# Reshaping a minibinder against an Actinomadura anti-sigma factor antagonist

The binder covered a largely helical face of an Actinomadura anti-sigma factor antagonist, where hydrophobic side chains lay among polar and positively charged ones. It was a 68-residue minibinder, with two helices joined by a loop.

Target sequence: MGFAPQIAGKSRSMAHTADPAASTPSIPPPRPAEGLHVDVGHRHGWTVLGLRGELDIATTPFLHRHVNDTMRTAAQQAIPPQVALDLTDLLLCDSSGLNLLIRAWKQITTIGGRLLLLNPRQHLRETLARTGLDRYLTIIAALPA

Starting binder: DKKKLLKKARKILSRLFHKLLEKFEESNDEDDEEEFDKLMMEVLSAILKIFEEAEKEEKKKRRRRRRR

Predicted structure:
């Protein structure tokens, strides 16, 4: 076929099946048991990222991509990003996860936005308090109306 | 006294972590950010390990009371 066997891809041919096995090409597919799933929602001007599963070294890049997408969308609309992470179903957050939350907070606040944490489970809530991170990462039970 | 030492170490590491966060917030240099990120990861990981050790000691106390 073409020269640019775009291919080509086939330079990266392992890729995708573009076929009705559509369940496969879904970009945010169900992750393995230790993965992370992110739901994107919107409420009253907030982008709500619902996290289910584990936030660790293997999954932090996935969440970071969602945060970056949210910031990009807000910039296109010329508004500061308002991001809420719904942590109700987040079962694990290790040091890699906490570090990502810190980076996201700095990125968002640097351009005038806000980052809120909704309903972290007890263990994470205690960790945030013991580390002093709750001074920077605002924890709430419900989004402001 | 191991419990007392763990508690003191936790306090020291938490203060160091807080100071690193302040420096990270003040830094605009991308090279400094990468170096600070590595340091924060190491300190935060150490703090979390201390939390795990403290939780293990609490669980040992409860099981000891039930069986022995």

All structures and changes in binding described here were computed, not measured. Each round made substitutions in the best design so far, the incumbent, and compared the variant with it. Substitutions came in pairs, so an outcome belongs to the pair.

## Round 1: F17Y and E33R

Binder F17, in helix 1, lay against target I102, T131 and L133, while E33, in helix 2, formed a salt bridge with target K106. As a result of F17Y and E33R, predicted affinity decreased.

The variant could not be placed reliably. A hydroxyl in a hydrophobic patch and a positive charge facing lysine were both plausible liabilities.

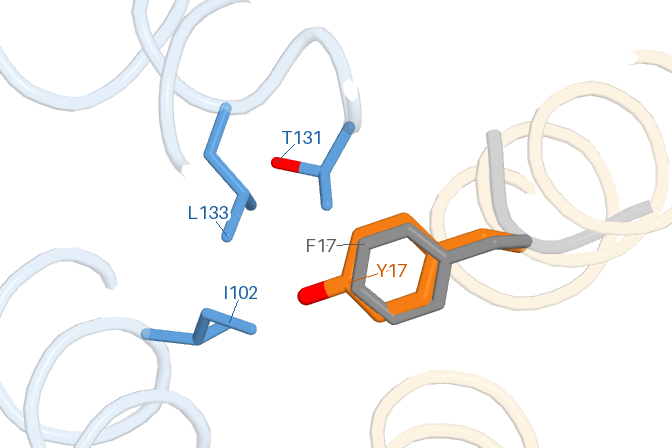
F17Y overlaid on the incumbent's pose near target I102, T131 and L133, with the old side chain gray, the new one orange and target residues blue. Each close-up shows one of several predicted models, with close polar atoms joined by dashes; some don't hold up in repeat predictions, and the text doesn't count them.

## Round 2: S27Y and L48H

The binder's loop residue S27 made a backbone hydrogen bond with target K106, and L48, in helix 2, rested on target D94, S95 and L98. With S27Y and L48H in place, predicted binding fell.

No dependable pose emerged. Tyrosine may have crowded the loop, or polar histidine may have fitted poorly beside L98.

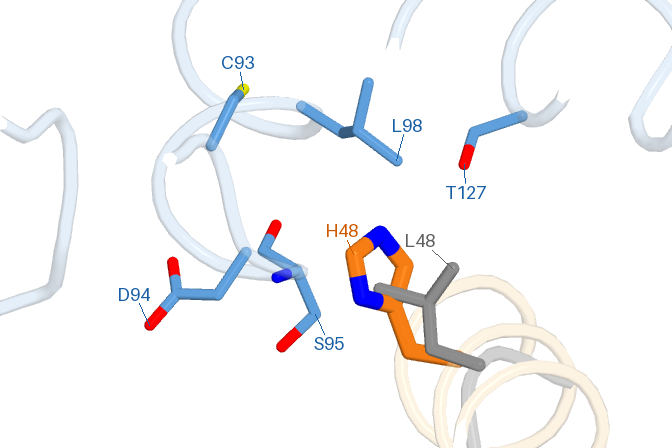
L48H with target C93, D94, S95, L98 and T127.

## Round 3: S14G and L21I

In helix 1, binder S14 grazed target R130, and L21 contacted target I102 and Y136. The predicted effect of S14G and L21I on target engagement was negligible, and the incumbent stayed.

The variant's placement was uncertain, so this was weak evidence that either position tolerated change.

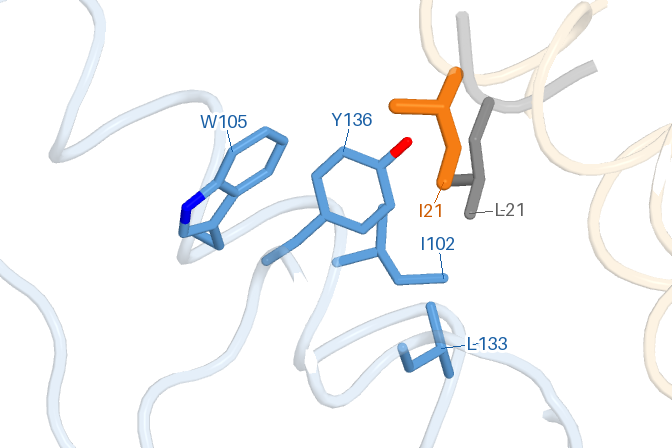
L21I with target I102, W105, L133 and Y136.

## Round 4: E25D and E55Y

Binder E25, in helix 1, leaned on target W105, and E55, in helix 2, hydrogen-bonded to target H123. E25D with E55Y was predicted to be detrimental to binding.

The new contacts could not be established. Aspartate is one methylene shorter than glutamate and may have offered the tryptophan less surface.

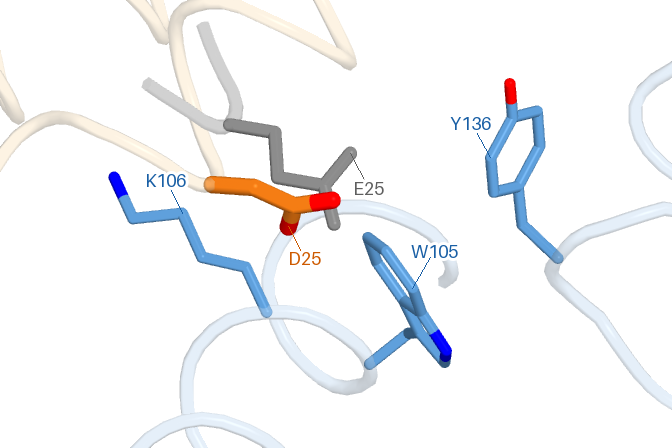
E25D with target W105, K106 and Y136.

## Round 5: F24W and E55Y

Binder F24, late in helix 1, nestled against target I102 and K106, with a backbone hydrogen bond to the latter. E55 still contacted target H123. The F24W and E55Y variant was predicted to be affinity-lowering.

Its pose was unresolved. Tryptophan may have been too bulky, although E55Y, shared with the previous round, could have explained both losses.

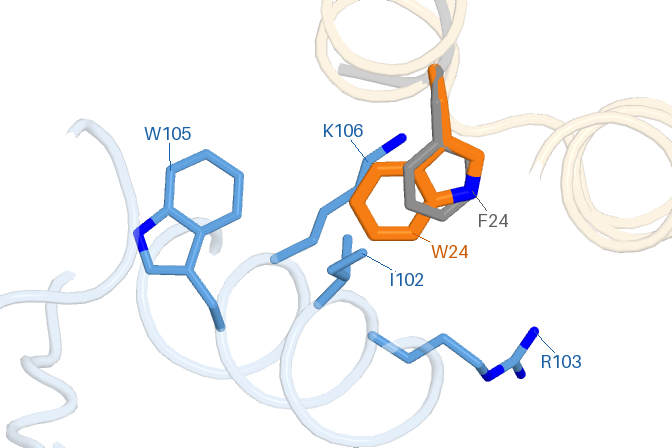
F24W overlaid on the incumbent's pose near target I102, R103, W105 and K106.

## Round 6: E22A and D37L

Binder E22, in helix 1, only brushed target Y136. D37, in helix 2, hydrogen-bonded to target N99 and formed a salt bridge with R103. As a result of E22A and D37L, predicted affinity increased greatly, and this variant became the incumbent.

A22 made no lasting contact. L37 lay against N99 and R103, with a backbone hydrogen bond to N99. Binder M40 also reached target I102, while L44 and L48 shifted from target S95 toward T131 and T127, respectively. Burying a carboxylate is costly, so leucine against arginine's aliphatic stem may have been worth more than the salt bridge.

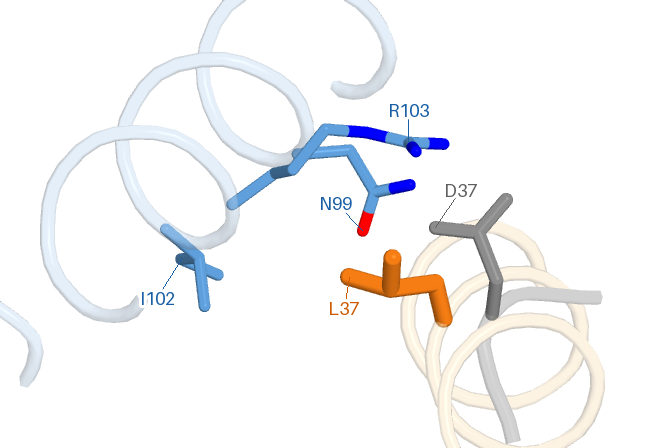
D37L with target N99, I102 and R103.

## Round 7: S27D and E34L

Binder S27 retained its backbone hydrogen bond with target K106, and E34, in helix 2, formed a salt bridge with target R103. With S27D and E34L in place, predicted binding fell sharply.

No trustworthy complex was obtained. Aspartate may have disturbed the loop, and leucine could not pair with arginine's charge, but their contributions were inseparable.

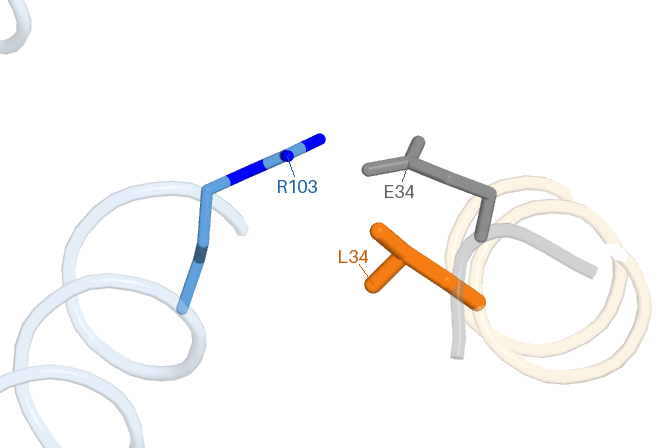
E34L overlaid on the incumbent's pose near target R103.

## Round 8: E34I and L44S

Binder E34 paired with target R103, while L44, midway along helix 2, sat against target L98 and T131. The predicted effect of E34I and L44S on target engagement was a large reduction.

The binding arrangement was uncertain. Small, polar serine probably left a gap in the hydrophobic center of the interface.

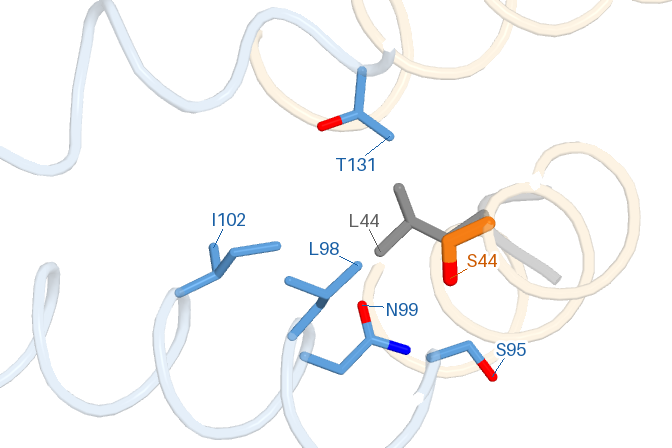
L44S with target S95, L98, N99, I102 and T131.

## Round 9: F24W and L44Y

Binder F24 contacted target I102 and K106, and L44 contacted target L98 and T131. F24W with L44Y was predicted to be highly detrimental to binding.

The variant lacked a reliable pose. Both side chains grew, which suggested crowding. Together with L44S, this hinted that position 44 suited a medium-sized hydrophobic residue.

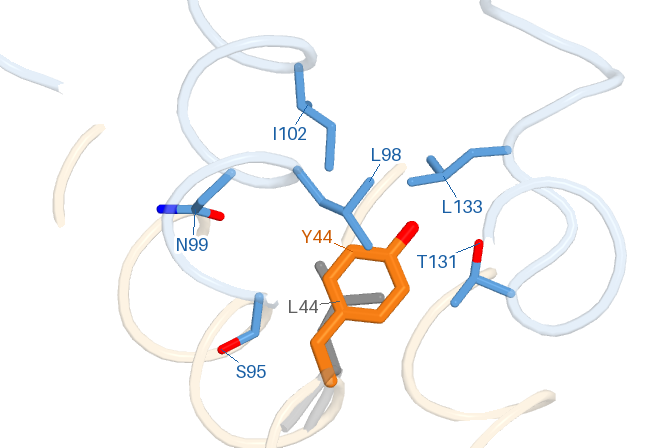
L44Y overlaid on the incumbent's pose near target S95, L98, N99, I102, T131 and L133.

## Round 10: I47D and E55W

In helix 2, binder I47 skimmed target R130, with which E55 now formed a salt bridge. The I47D and E55W variant was predicted to be strongly affinity-lowering.

D47 took over the salt bridge, and W55 found no stable partner. Binder M41, L44 and L48 lost contact with target S95, T131 and T127, respectively, and binder R10 came near the like charge of R130. The replacement bridge apparently did not compensate for poorer packing.

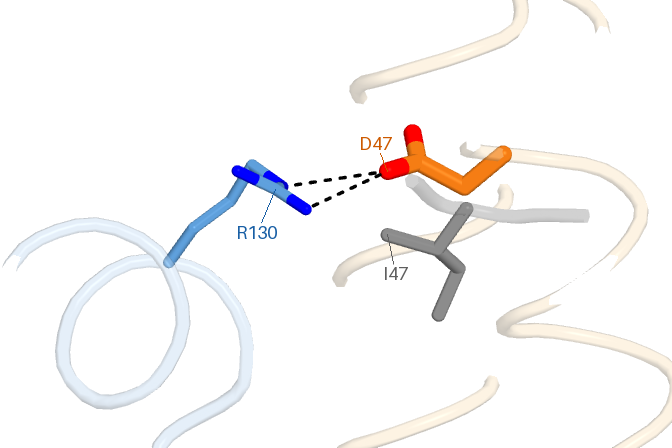
I47D with target R130.

## Round 11: F17L and H18M

Binder F17 now rested on target L133. Its neighbor H18 lay against target G132 and R135, hydrogen-bonding to R135 and the T131 backbone. As a result of F17L and H18M, predicted affinity increased greatly, giving a new incumbent.

L17 kept the L133 contact, and M18 lay on G132 without histidine's hydrogen bonds. Binder L44 and L48 regained target S95, although the bridge from binder E55 to target R130 was lost. More flexible, nonaromatic side chains may have let both helices settle better.

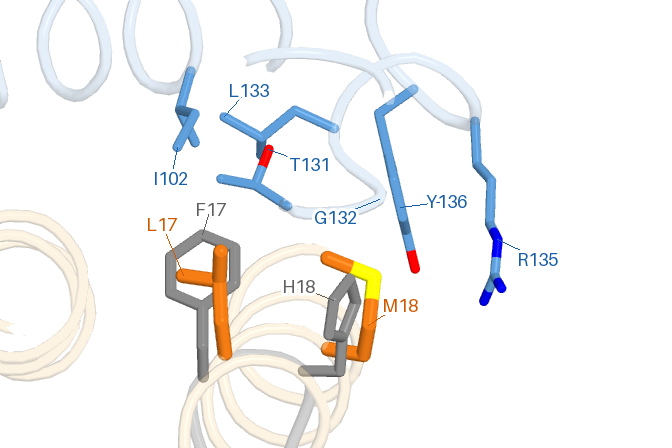
F17L and H18M with target I102, T131, G132, L133, R135 and Y136.

## Round 12: S27E and E33K

Binder S27 and E33 both engaged target K106, through a backbone hydrogen bond and a salt bridge, respectively. With S27E and E33K in place, predicted binding fell steeply.

No convincing pose was found. As with E33R, a positive side chain may have repelled K106, and an acid in the loop did not rescue the variant.

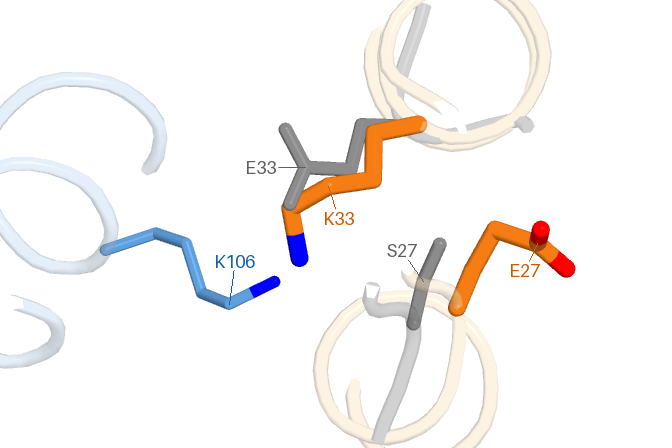
S27E and E33K overlaid on the incumbent's pose near target K106.

## Round 13: L21F and E34R

Binder L21 touched target I102 and Y136, and E34 paired with target R103. With L21F and E34R, predicted target engagement was comparable to that of the incumbent, which was retained.

F21 spread across target I102, W105, L133 and Y136, while R34 had no persistent contact. Broader packing may have offset the missing salt bridge. The bridge was therefore not indispensable, and its removal alone might not explain rounds 7 and 8.

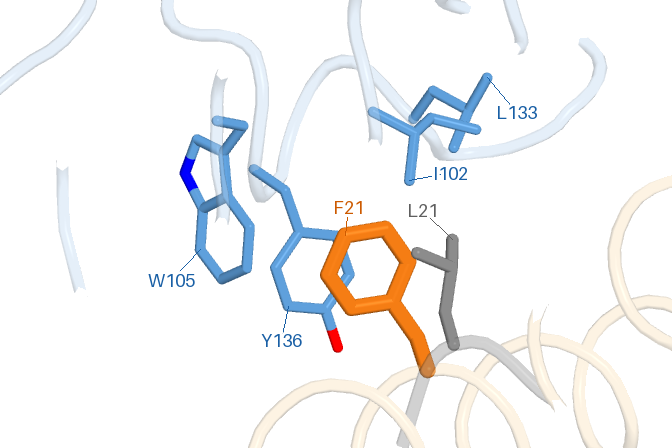
L21F with target I102, W105, L133 and Y136.

## Round 14: L17V and M18L

Binder L17 rested on target L133, and M18 on target G132. L17V with M18L was predicted to be detrimental to binding.

L18 preserved the G132 contact, but V17 only grazed target T131 and L133. Valine was probably too short, and it also favors helices less than leucine does.

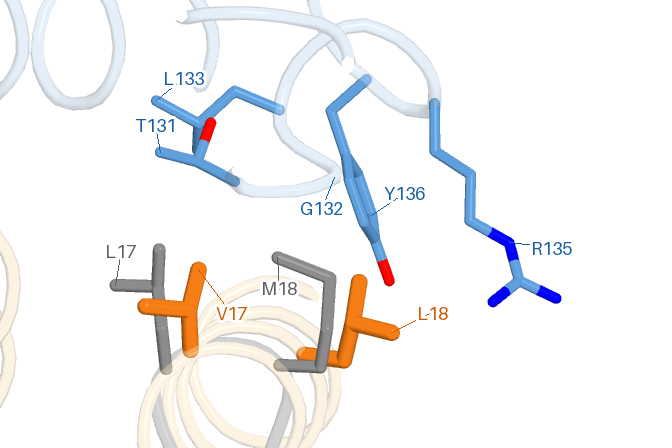
L17V and M18L with target T131, G132, L133, R135 and Y136.

## Round 15: E25D and I47D

Binder E25 lay against target W105, and I47 lightly touched target T131. The E25D and I47D variant was predicted to be strongly affinity-lowering.

Its position on the target was unclear. Each substitution had appeared in an earlier losing pair, and aspartate's low helix propensity offered a possible common cause.

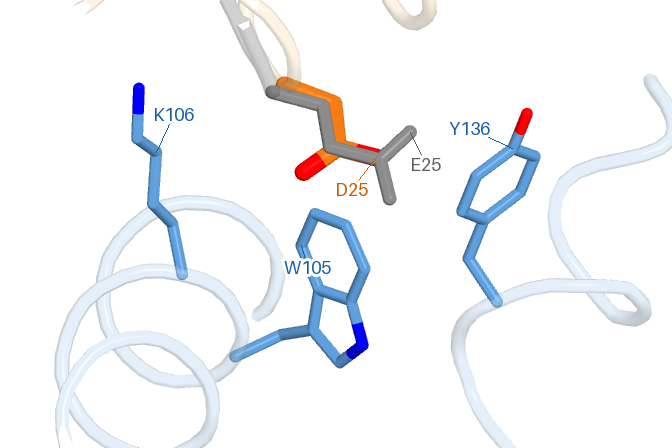
E25D with target W105, K106 and Y136.

## Round 16: S45T and F51I

In helix 2, binder S45 made only glancing contact with target S95, while F51 covered target T127, R130 and T131. As a result of S45T and F51I, predicted affinity increased, and the variant replaced the incumbent.

T45 hydrogen-bonded to S95, and I51 rested on R130 alone. Binder R10 and S14 gained hydrogen bonds to the target backbone at R130 and T131, respectively. Removing the ring may have allowed helix 1 to approach more closely.

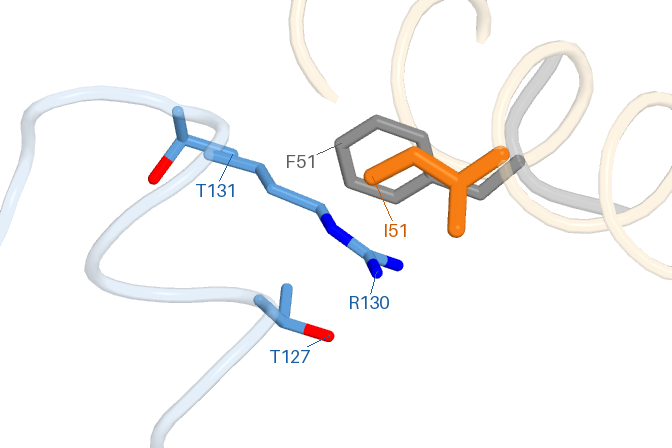
F51I with target T127, R130 and T131.

## Round 17: S14M and I51K

Binder S14 hydrogen-bonded to the backbone of target T131, and I51 lay against target R130. With S14M and I51K in place, predicted binding fell sharply.

The complex could not be modelled with confidence. Methionine lacks serine's hydroxyl, and lysine would put a positive charge beside R130, so either could have been responsible.

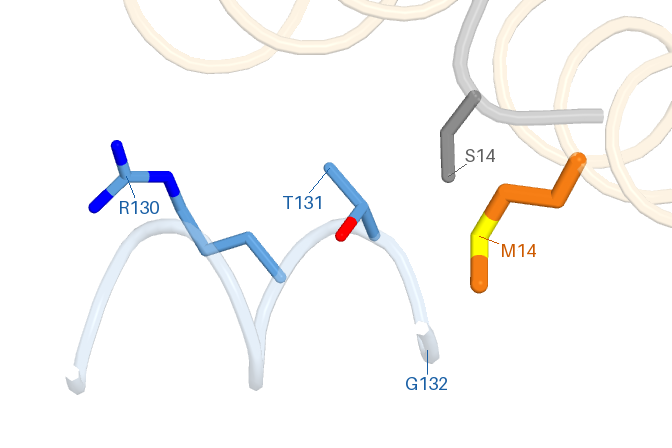
S14M with target R130, T131 and G132.

## Round 18: L48E and E55F

Binder L48 contacted target D94, S95 and L98, and E55 again formed a salt bridge with target R130. The predicted effect of L48E and E55F was to reduce target engagement.

E48 lost L98 and scarcely reached D94 and S95, while F55 made no consistent contact. Glutamate probably sacrificed hydrophobic packing while bringing a like charge toward D94.

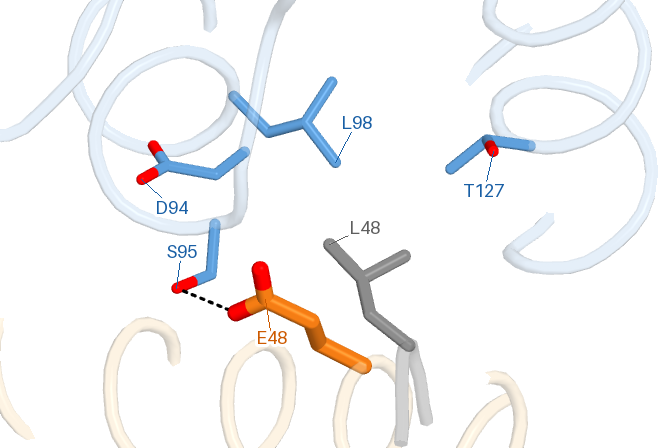
L48E with target D94, S95, L98 and T127.

## Round 19: M41W and E55N

Binder M41, in helix 2, lay across target S95, S96 and N99, and E55 paired with target R130. M41W with E55N was predicted to be neutral for binding, so the incumbent remained.

W41 hydrogen-bonded to S95 and S96, packed against S95 and N99, and made a backbone hydrogen bond with N99. N55 only brushed R130. The added hydrogen bonds may have balanced the lost salt bridge, or neither change mattered much.

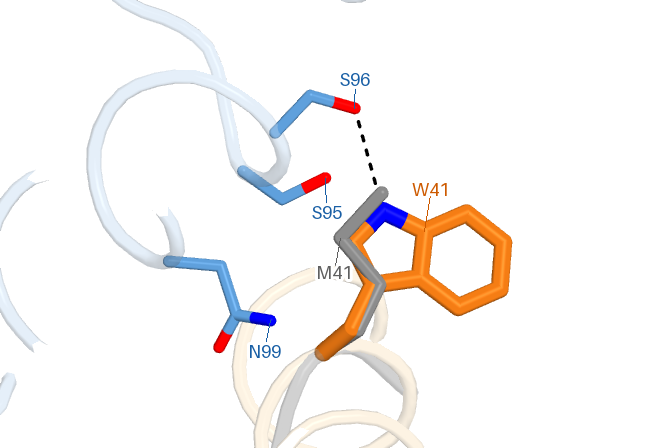
M41W with target S95, S96 and N99.

## The final design

The best design came from round 16 and carried F17L, H18M, E22A, D37L, S45T and F51I. It was predicted to bind far better than the starting design, with a confidently modelled interface.

Final binder: DKKKLLKKARKILSRLLMKLLAKFEESNDEDDEEEFLKLMMEVLTAILKIIEEAEKEEKKKRRRRRRR

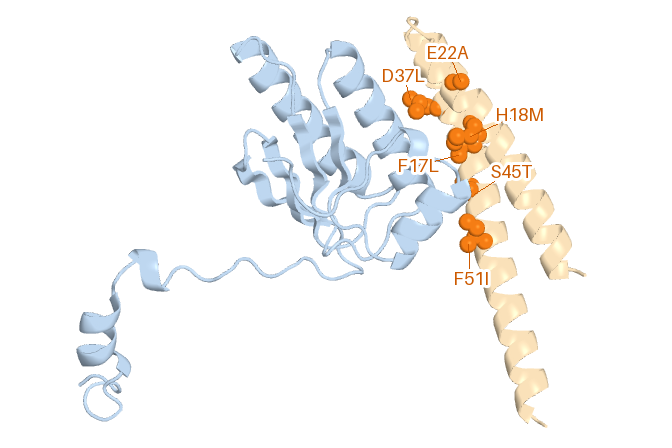
The final complex, with the target pale blue, the binder pale orange and side chains that differ from the start as orange spheres.

## What this target wants from a binder

The predictions favored medium-sized hydrophobic side chains across the center. On binder helix 1, L17 covered target T131 and L133, and M18 spanned G132, L133, R135 and Y136. On helix 2, L37 lay against target R103, L44 and L48 against S95 and L98, and I51 against R130. Binder F24 suited target I102 and K106, while positions 21 and 41 appeared to have room for aromatic rings.

Around this center, the favored design used small hydroxyl side chains, with binder S14 bonding to the target's T131 backbone and T45 to S95. Binder S27 and E33 held target K106, and E25 rested on W105. The salt bridges from binder E34 and E55 to target R103 and R130 seemed expendable alongside other changes.

With the caution that no substitution was tested alone, the predictions argued against positive charge at binder positions 33 and 51, polar residues at 44 and 48, and aspartate at 25 and 47. They also disfavored valine or tyrosine at 17, tryptophan at 24, aromatic rings at 55, and acidic or bulky replacements for S27.